Scientist: A phenylalanine sits on a loop beside the helices of this site. The target is a restriction endonuclease domain-containing protein, and its partner is a 78-residue minibinder.

Target sequence: MNKRTRDEYGGRKDLQDAGWRVQQQDAIAFNEGSESTQHLIAKTLVANELRDRGYRIDTEVEKEGVGEIDVVAYGKGEPPFAVEVETNPTEDVVSDKLHRYYEGEPYCECYVLDVDELPDSITAAQEWVEAQL

Starting binder, our first baseline: NSDEDEENRLIDVFIRVDDAIAELIIFRDKDDPDIVYATVIITSKKGTDTYRLRLSSLEMALEFLLLFIKEEVKRILQ

Colleague: The structures and the effect of every mutation are computed, with nothing measured experimentally.

Scientist: On the binder's first strand, I11 rests against target N48. If the baseline acquires I11Q, which way does binding move?

Colleague: Downward, the prediction says. Q11 keeps that contact and hydrogen-bonds to target Q126, but binder V13 loses target I28 and N48, and binder I15 loses I28. A polar side chain here may unsettle the strand.

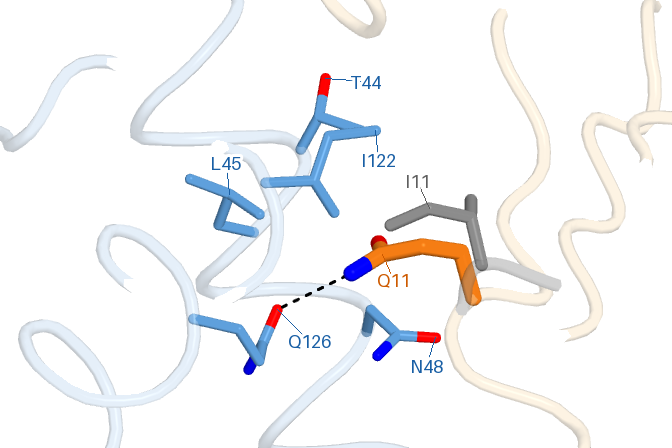
I11Q, with the old side chain gray, the new one orange, and target residues including N48 and Q126 blue. Here and below, any dashes link polar atoms that lie close in one sampled model; some don't hold up in repeat predictions, and the text doesn't count them.

Scientist: Binder D12 makes backbone hydrogen bonds with target N48 and R51. Is D12E a downgrade?

Colleague: No, a predicted lateral move. E12 trades the backbone bond to R51 for packing and a salt bridge, and binder V13 reaches target A47. The gains and loss may cancel.

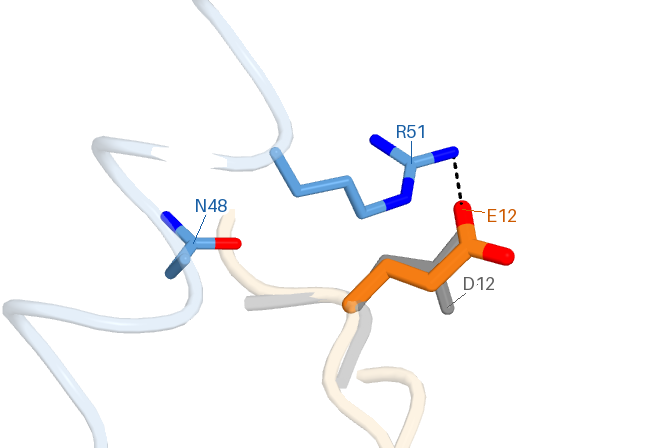
D12E beside target N48 and R51.

Scientist: Binder V13 lies against target I28 and N48. Does V13T weaken binding?

Colleague: Yes, it is modelled as weaker. T13 keeps only N48, and binder I15 also loses I28. Threonine has valine's shape, so its hydroxyl probably suits this nonpolar contact poorly.

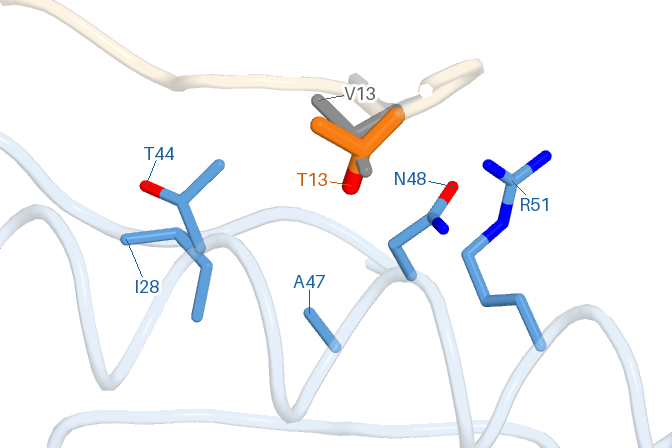
V13T among target I28, T44, A47, N48 and R51.

Scientist: Further along the strand, I15 touches target I28 and the loop phenylalanine, F30. Where would I15W take binding?

Colleague: Down, by prediction. W15 keeps I28 and meets target T44 with a hydrogen bond, but loses F30, while binder L62 loses T44. Tryptophan may be too bulky here.

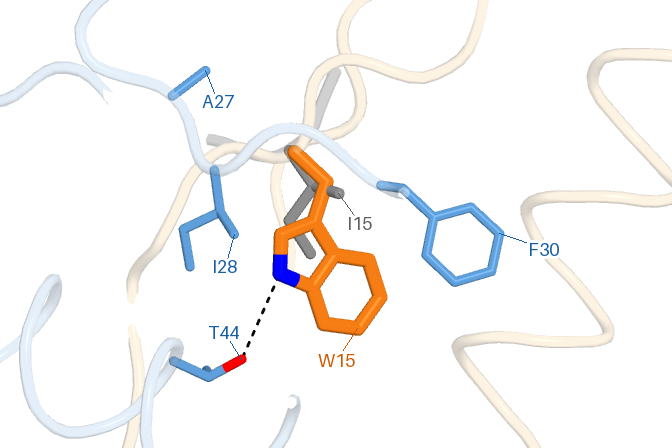
I15W with target A27, I28, F30 and T44.

Scientist: Back to binder I11, against target N48. Should I11S count as a downgrade?

Colleague: Yes, a large predicted one. The binder has no reliable placement, so there are no contacts to read. Serine presumably lacks the nonpolar bulk that seats the strand.

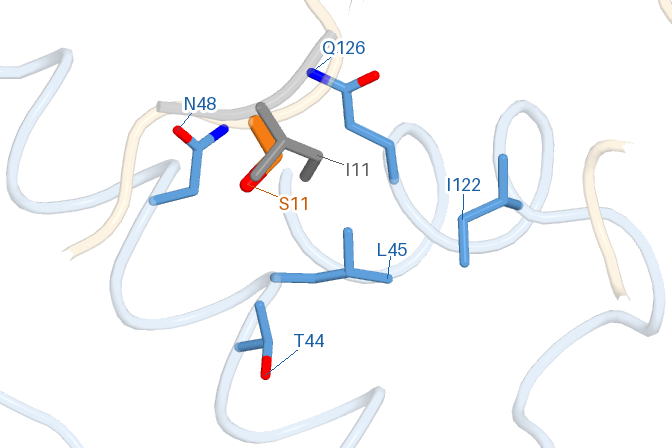
I11S near target L45, N48, I122 and Q126.

Scientist: On the binder's second helix, L62 nestles among target I41, T44, L45 and I122. Does L62R make a weaker binder?

Colleague: Far weaker, as computed, and the docking becomes uncertain. Burying a charge in that hydrophobic patch is probably costly.

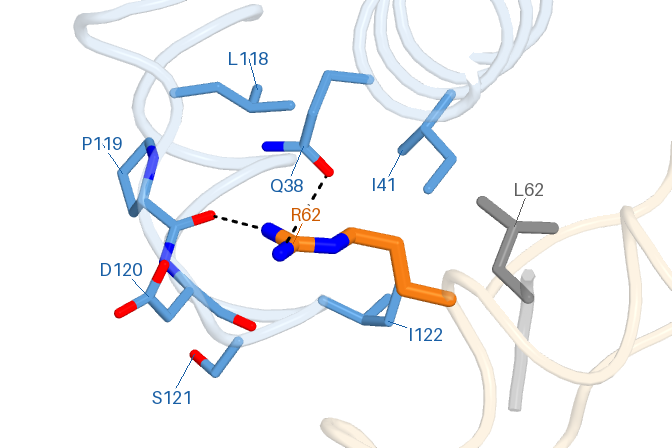
L62R near target I41, L118, D120 and I122.

Scientist: V17, ending the binder's first strand, touches target F30. How would binding shift with V17P?

Colleague: It is expected to fall. P17 still touches F30, but binder R16 loses its backbone hydrogen bond to that residue, suggesting proline distorts the strand. That apparently outweighs new packing elsewhere and better charge pairing at target E32, which gains a salt bridge with binder K70 and no longer sits near binder D18.

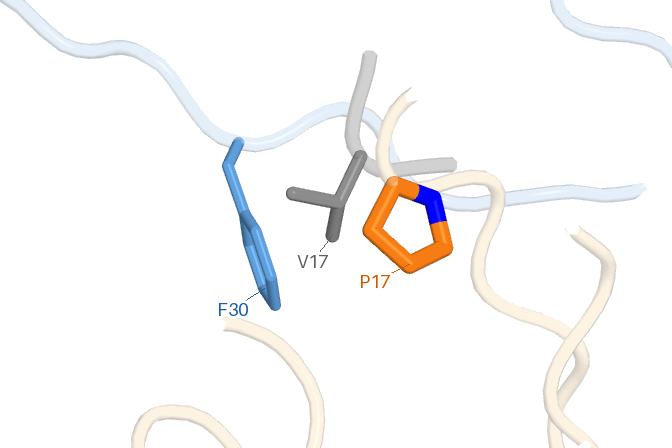
V17P beside target F30.

Scientist: Is L62A a downgrade, trimming the leucine that meets target I41, T44, L45 and I122?

Colleague: Yes, a severe one in the prediction. A62 holds no steady contact, and binder I15 loses target I28. Alanine is nonpolar but seems too short to fill the space.

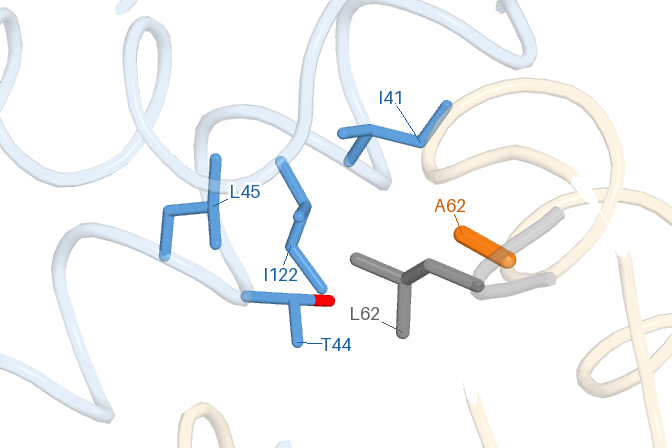
L62A facing target I41, T44, L45 and I122.

Scientist: A helical turn away, binder L66 contacts target F30, L40 and I41. Does L66A weaken binding?

Colleague: Yes, predicted binding drops. A66 only grazes L40, and binder L62 loses target T44. The shorter side chain likely leaves a gap in the hydrophobic packing.

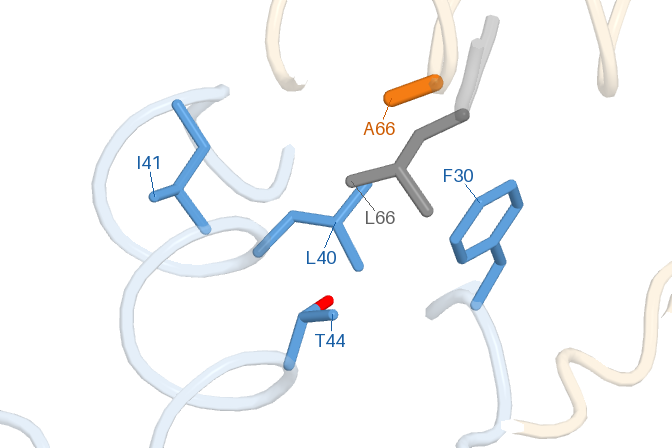
L66A with target F30, L40, I41 and T44.

Scientist: Suppose I11D replaces the isoleucine against target N48. Which way does binding go?

Colleague: Sharply down, as modelled, with no dependable bound arrangement. Aspartate is short and charged, probably a poor substitute for nonpolar bulk.

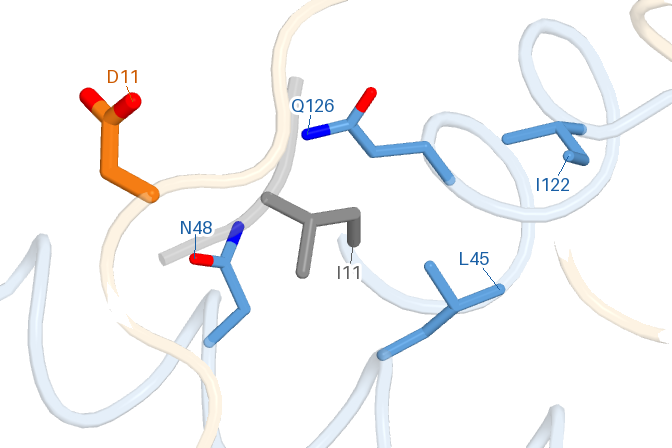
I11D near target L45, N48, I122 and Q126.

Scientist: Binder R16 pairs backbone to backbone with target I28 and F30. Is R16P a downgrade?

Colleague: Yes, a major predicted loss, leaving the binder's position unresolved. Proline has no amide hydrogen to donate, so it likely breaks the strand pairing.

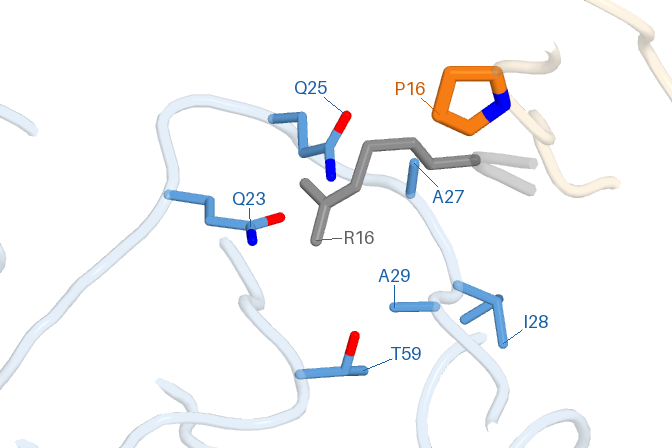
R16P near target A27, I28 and A29.

Scientist: This step returns to binder I15, against target I28 and F30. Does I15K weaken binding?

Colleague: Greatly, by prediction, and no convincing complex forms. Lysine's charge would presumably shed water without finding a partner among those nonpolar side chains.

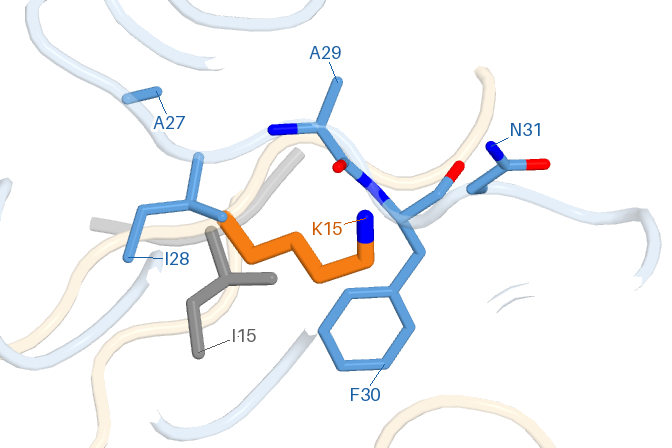
I15K laid onto the earlier design's pose, with target I28, A29 and F30.

Scientist: On the second helix, binder E63 touches target T37. Where would E63V move binding?

Colleague: Probably nowhere; the prediction stays flat. V63 touches target I41 instead, perhaps an even trade.

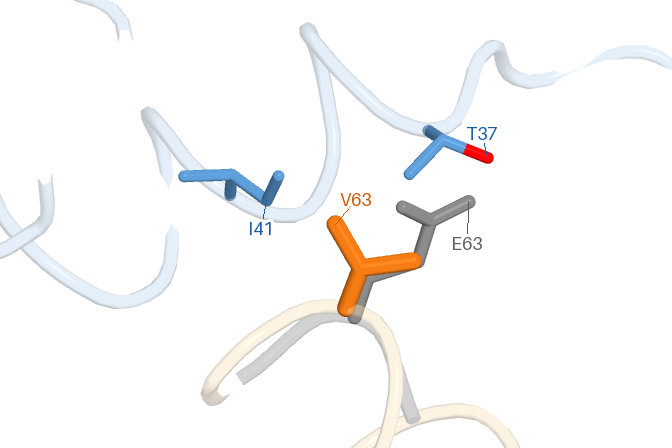
E63V beside target T37 and I41.

Scientist: Is I15E a downgrade from the isoleucine that meets target I28 and F30?

Colleague: Yes, a steep computed decline, with no trustworthy placement. Either charge fares badly, which suggests the position needs a hydrophobic side chain.

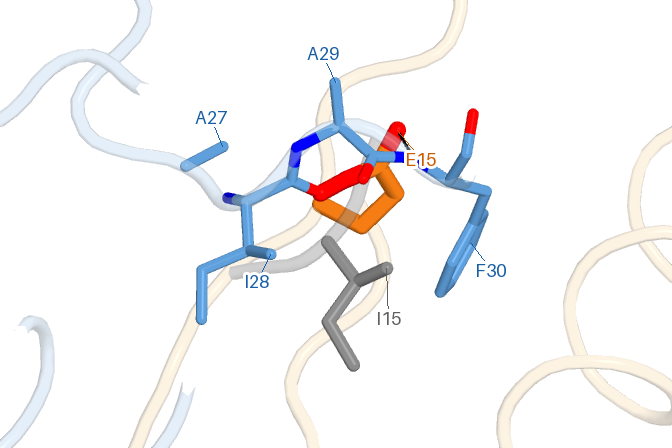
I15E near target A27, I28, A29 and F30.

Scientist: Does E63M, replacing the glutamate against target T37, make a weaker binder?

Colleague: No, expected binding is about unchanged, and the starting design remains the baseline. M63 still touches T37, so the charge seems dispensable.

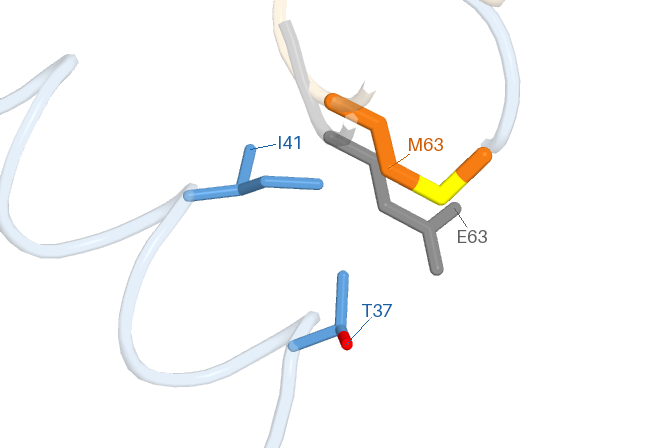
E63M beside target T37 and I41.

Scientist: If I15F replaces the isoleucine against target I28 and F30, which way does binding move?

Colleague: Upward, in the prediction, and I15F joins the baseline. F15 keeps those contacts and adds target T44. Its ring probably fills more space than isoleucine while still fitting beside F30, which tryptophan loses.

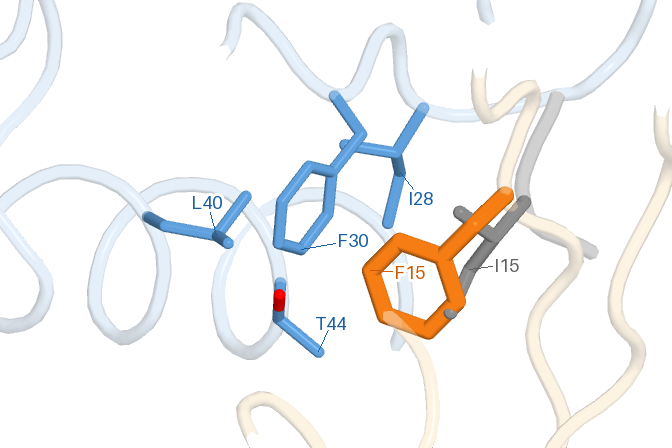
I15F among target I28, F30, L40 and T44.

Scientist: On the second helix, binder K70 leans on target F30. Is K70R a downgrade from this new baseline?

Colleague: No, it is predicted to be about level, so lysine stays. R70 also leans on F30; either long side chain can apparently supply that contact.

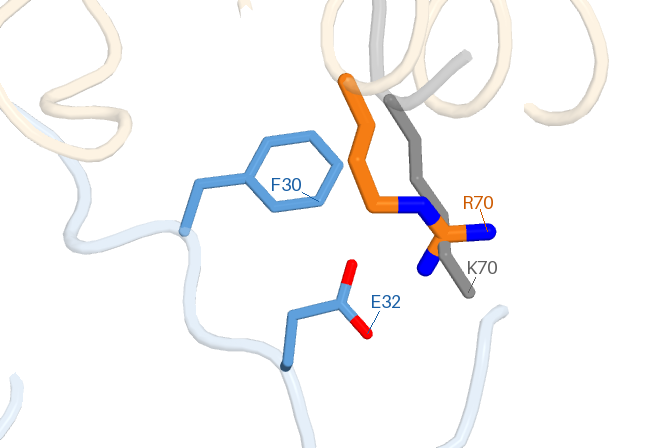
K70R beside target F30 and E32.

Scientist: Early in that helix, the baseline's E59 only brushes target D120, S121 and I122. Does E59I weaken binding?

Colleague: No, predicted binding is far stronger, and the mutation is kept. I59 packs against target I41, D120 and I122, and its backbone hydrogen-bonds to that of D120. Binder S57 gains a backbone pairing with I122, while binder L58 loses its contact there. Isoleucine likely extends the hydrophobic patch, and removing a negative charge near D120 may let the backbones approach.

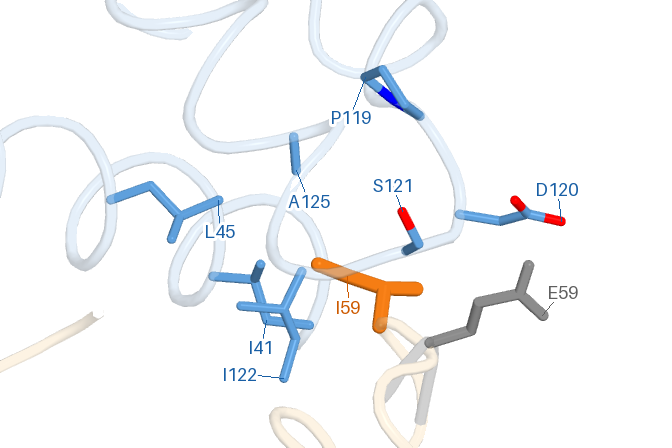
E59I, with the old binder laid onto the new pose, near target I41, D120, S121 and I122.

Scientist: Which design comes out best overall?

Colleague: The one carrying I15F/E59I, with a confidently modelled interface and predicted binding far better than at the start.

Final sequence: NSDEDEENRLIDVFFRVDDAIAELIIFRDKDDPDIVYATVIITSKKGTDTYRLRLSSLIMALEFLLLFIKEEVKRILQ

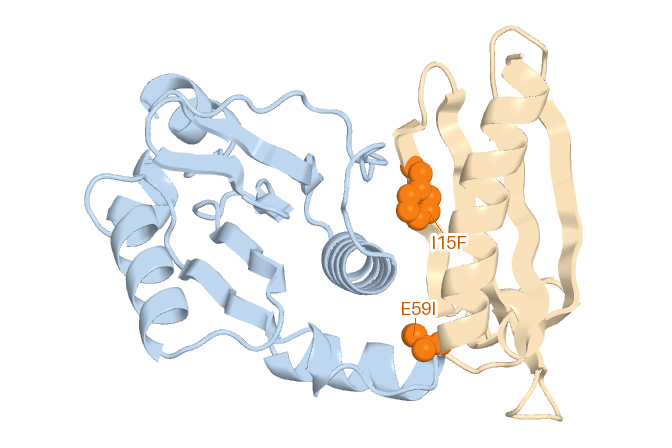
The final complex, with the target pale blue, the binder pale orange and the I15F/E59I side chains as orange spheres.

Scientist: So what does this target want from a binder?

Colleague: The predictions favor a strand whose backbone, at binder F14 and R16, pairs with target I28 and F30. Along it they favor nonpolar side chains at 11 and 13, and phenylalanine at 15. On the binder's helix, they prefer isoleucine at 59 and leucines at 62 and 66, covering target F30, L40, I41, L45 and I122. Binder positions 12, 63 and 70 tolerate the substitutions tried, without clear gain.

They disfavor proline at binder positions 16 and 17, polar replacements at 11 and 13, charge at 15 or 62, tryptophan at 15, and cutting L62 or L66 back to alanine.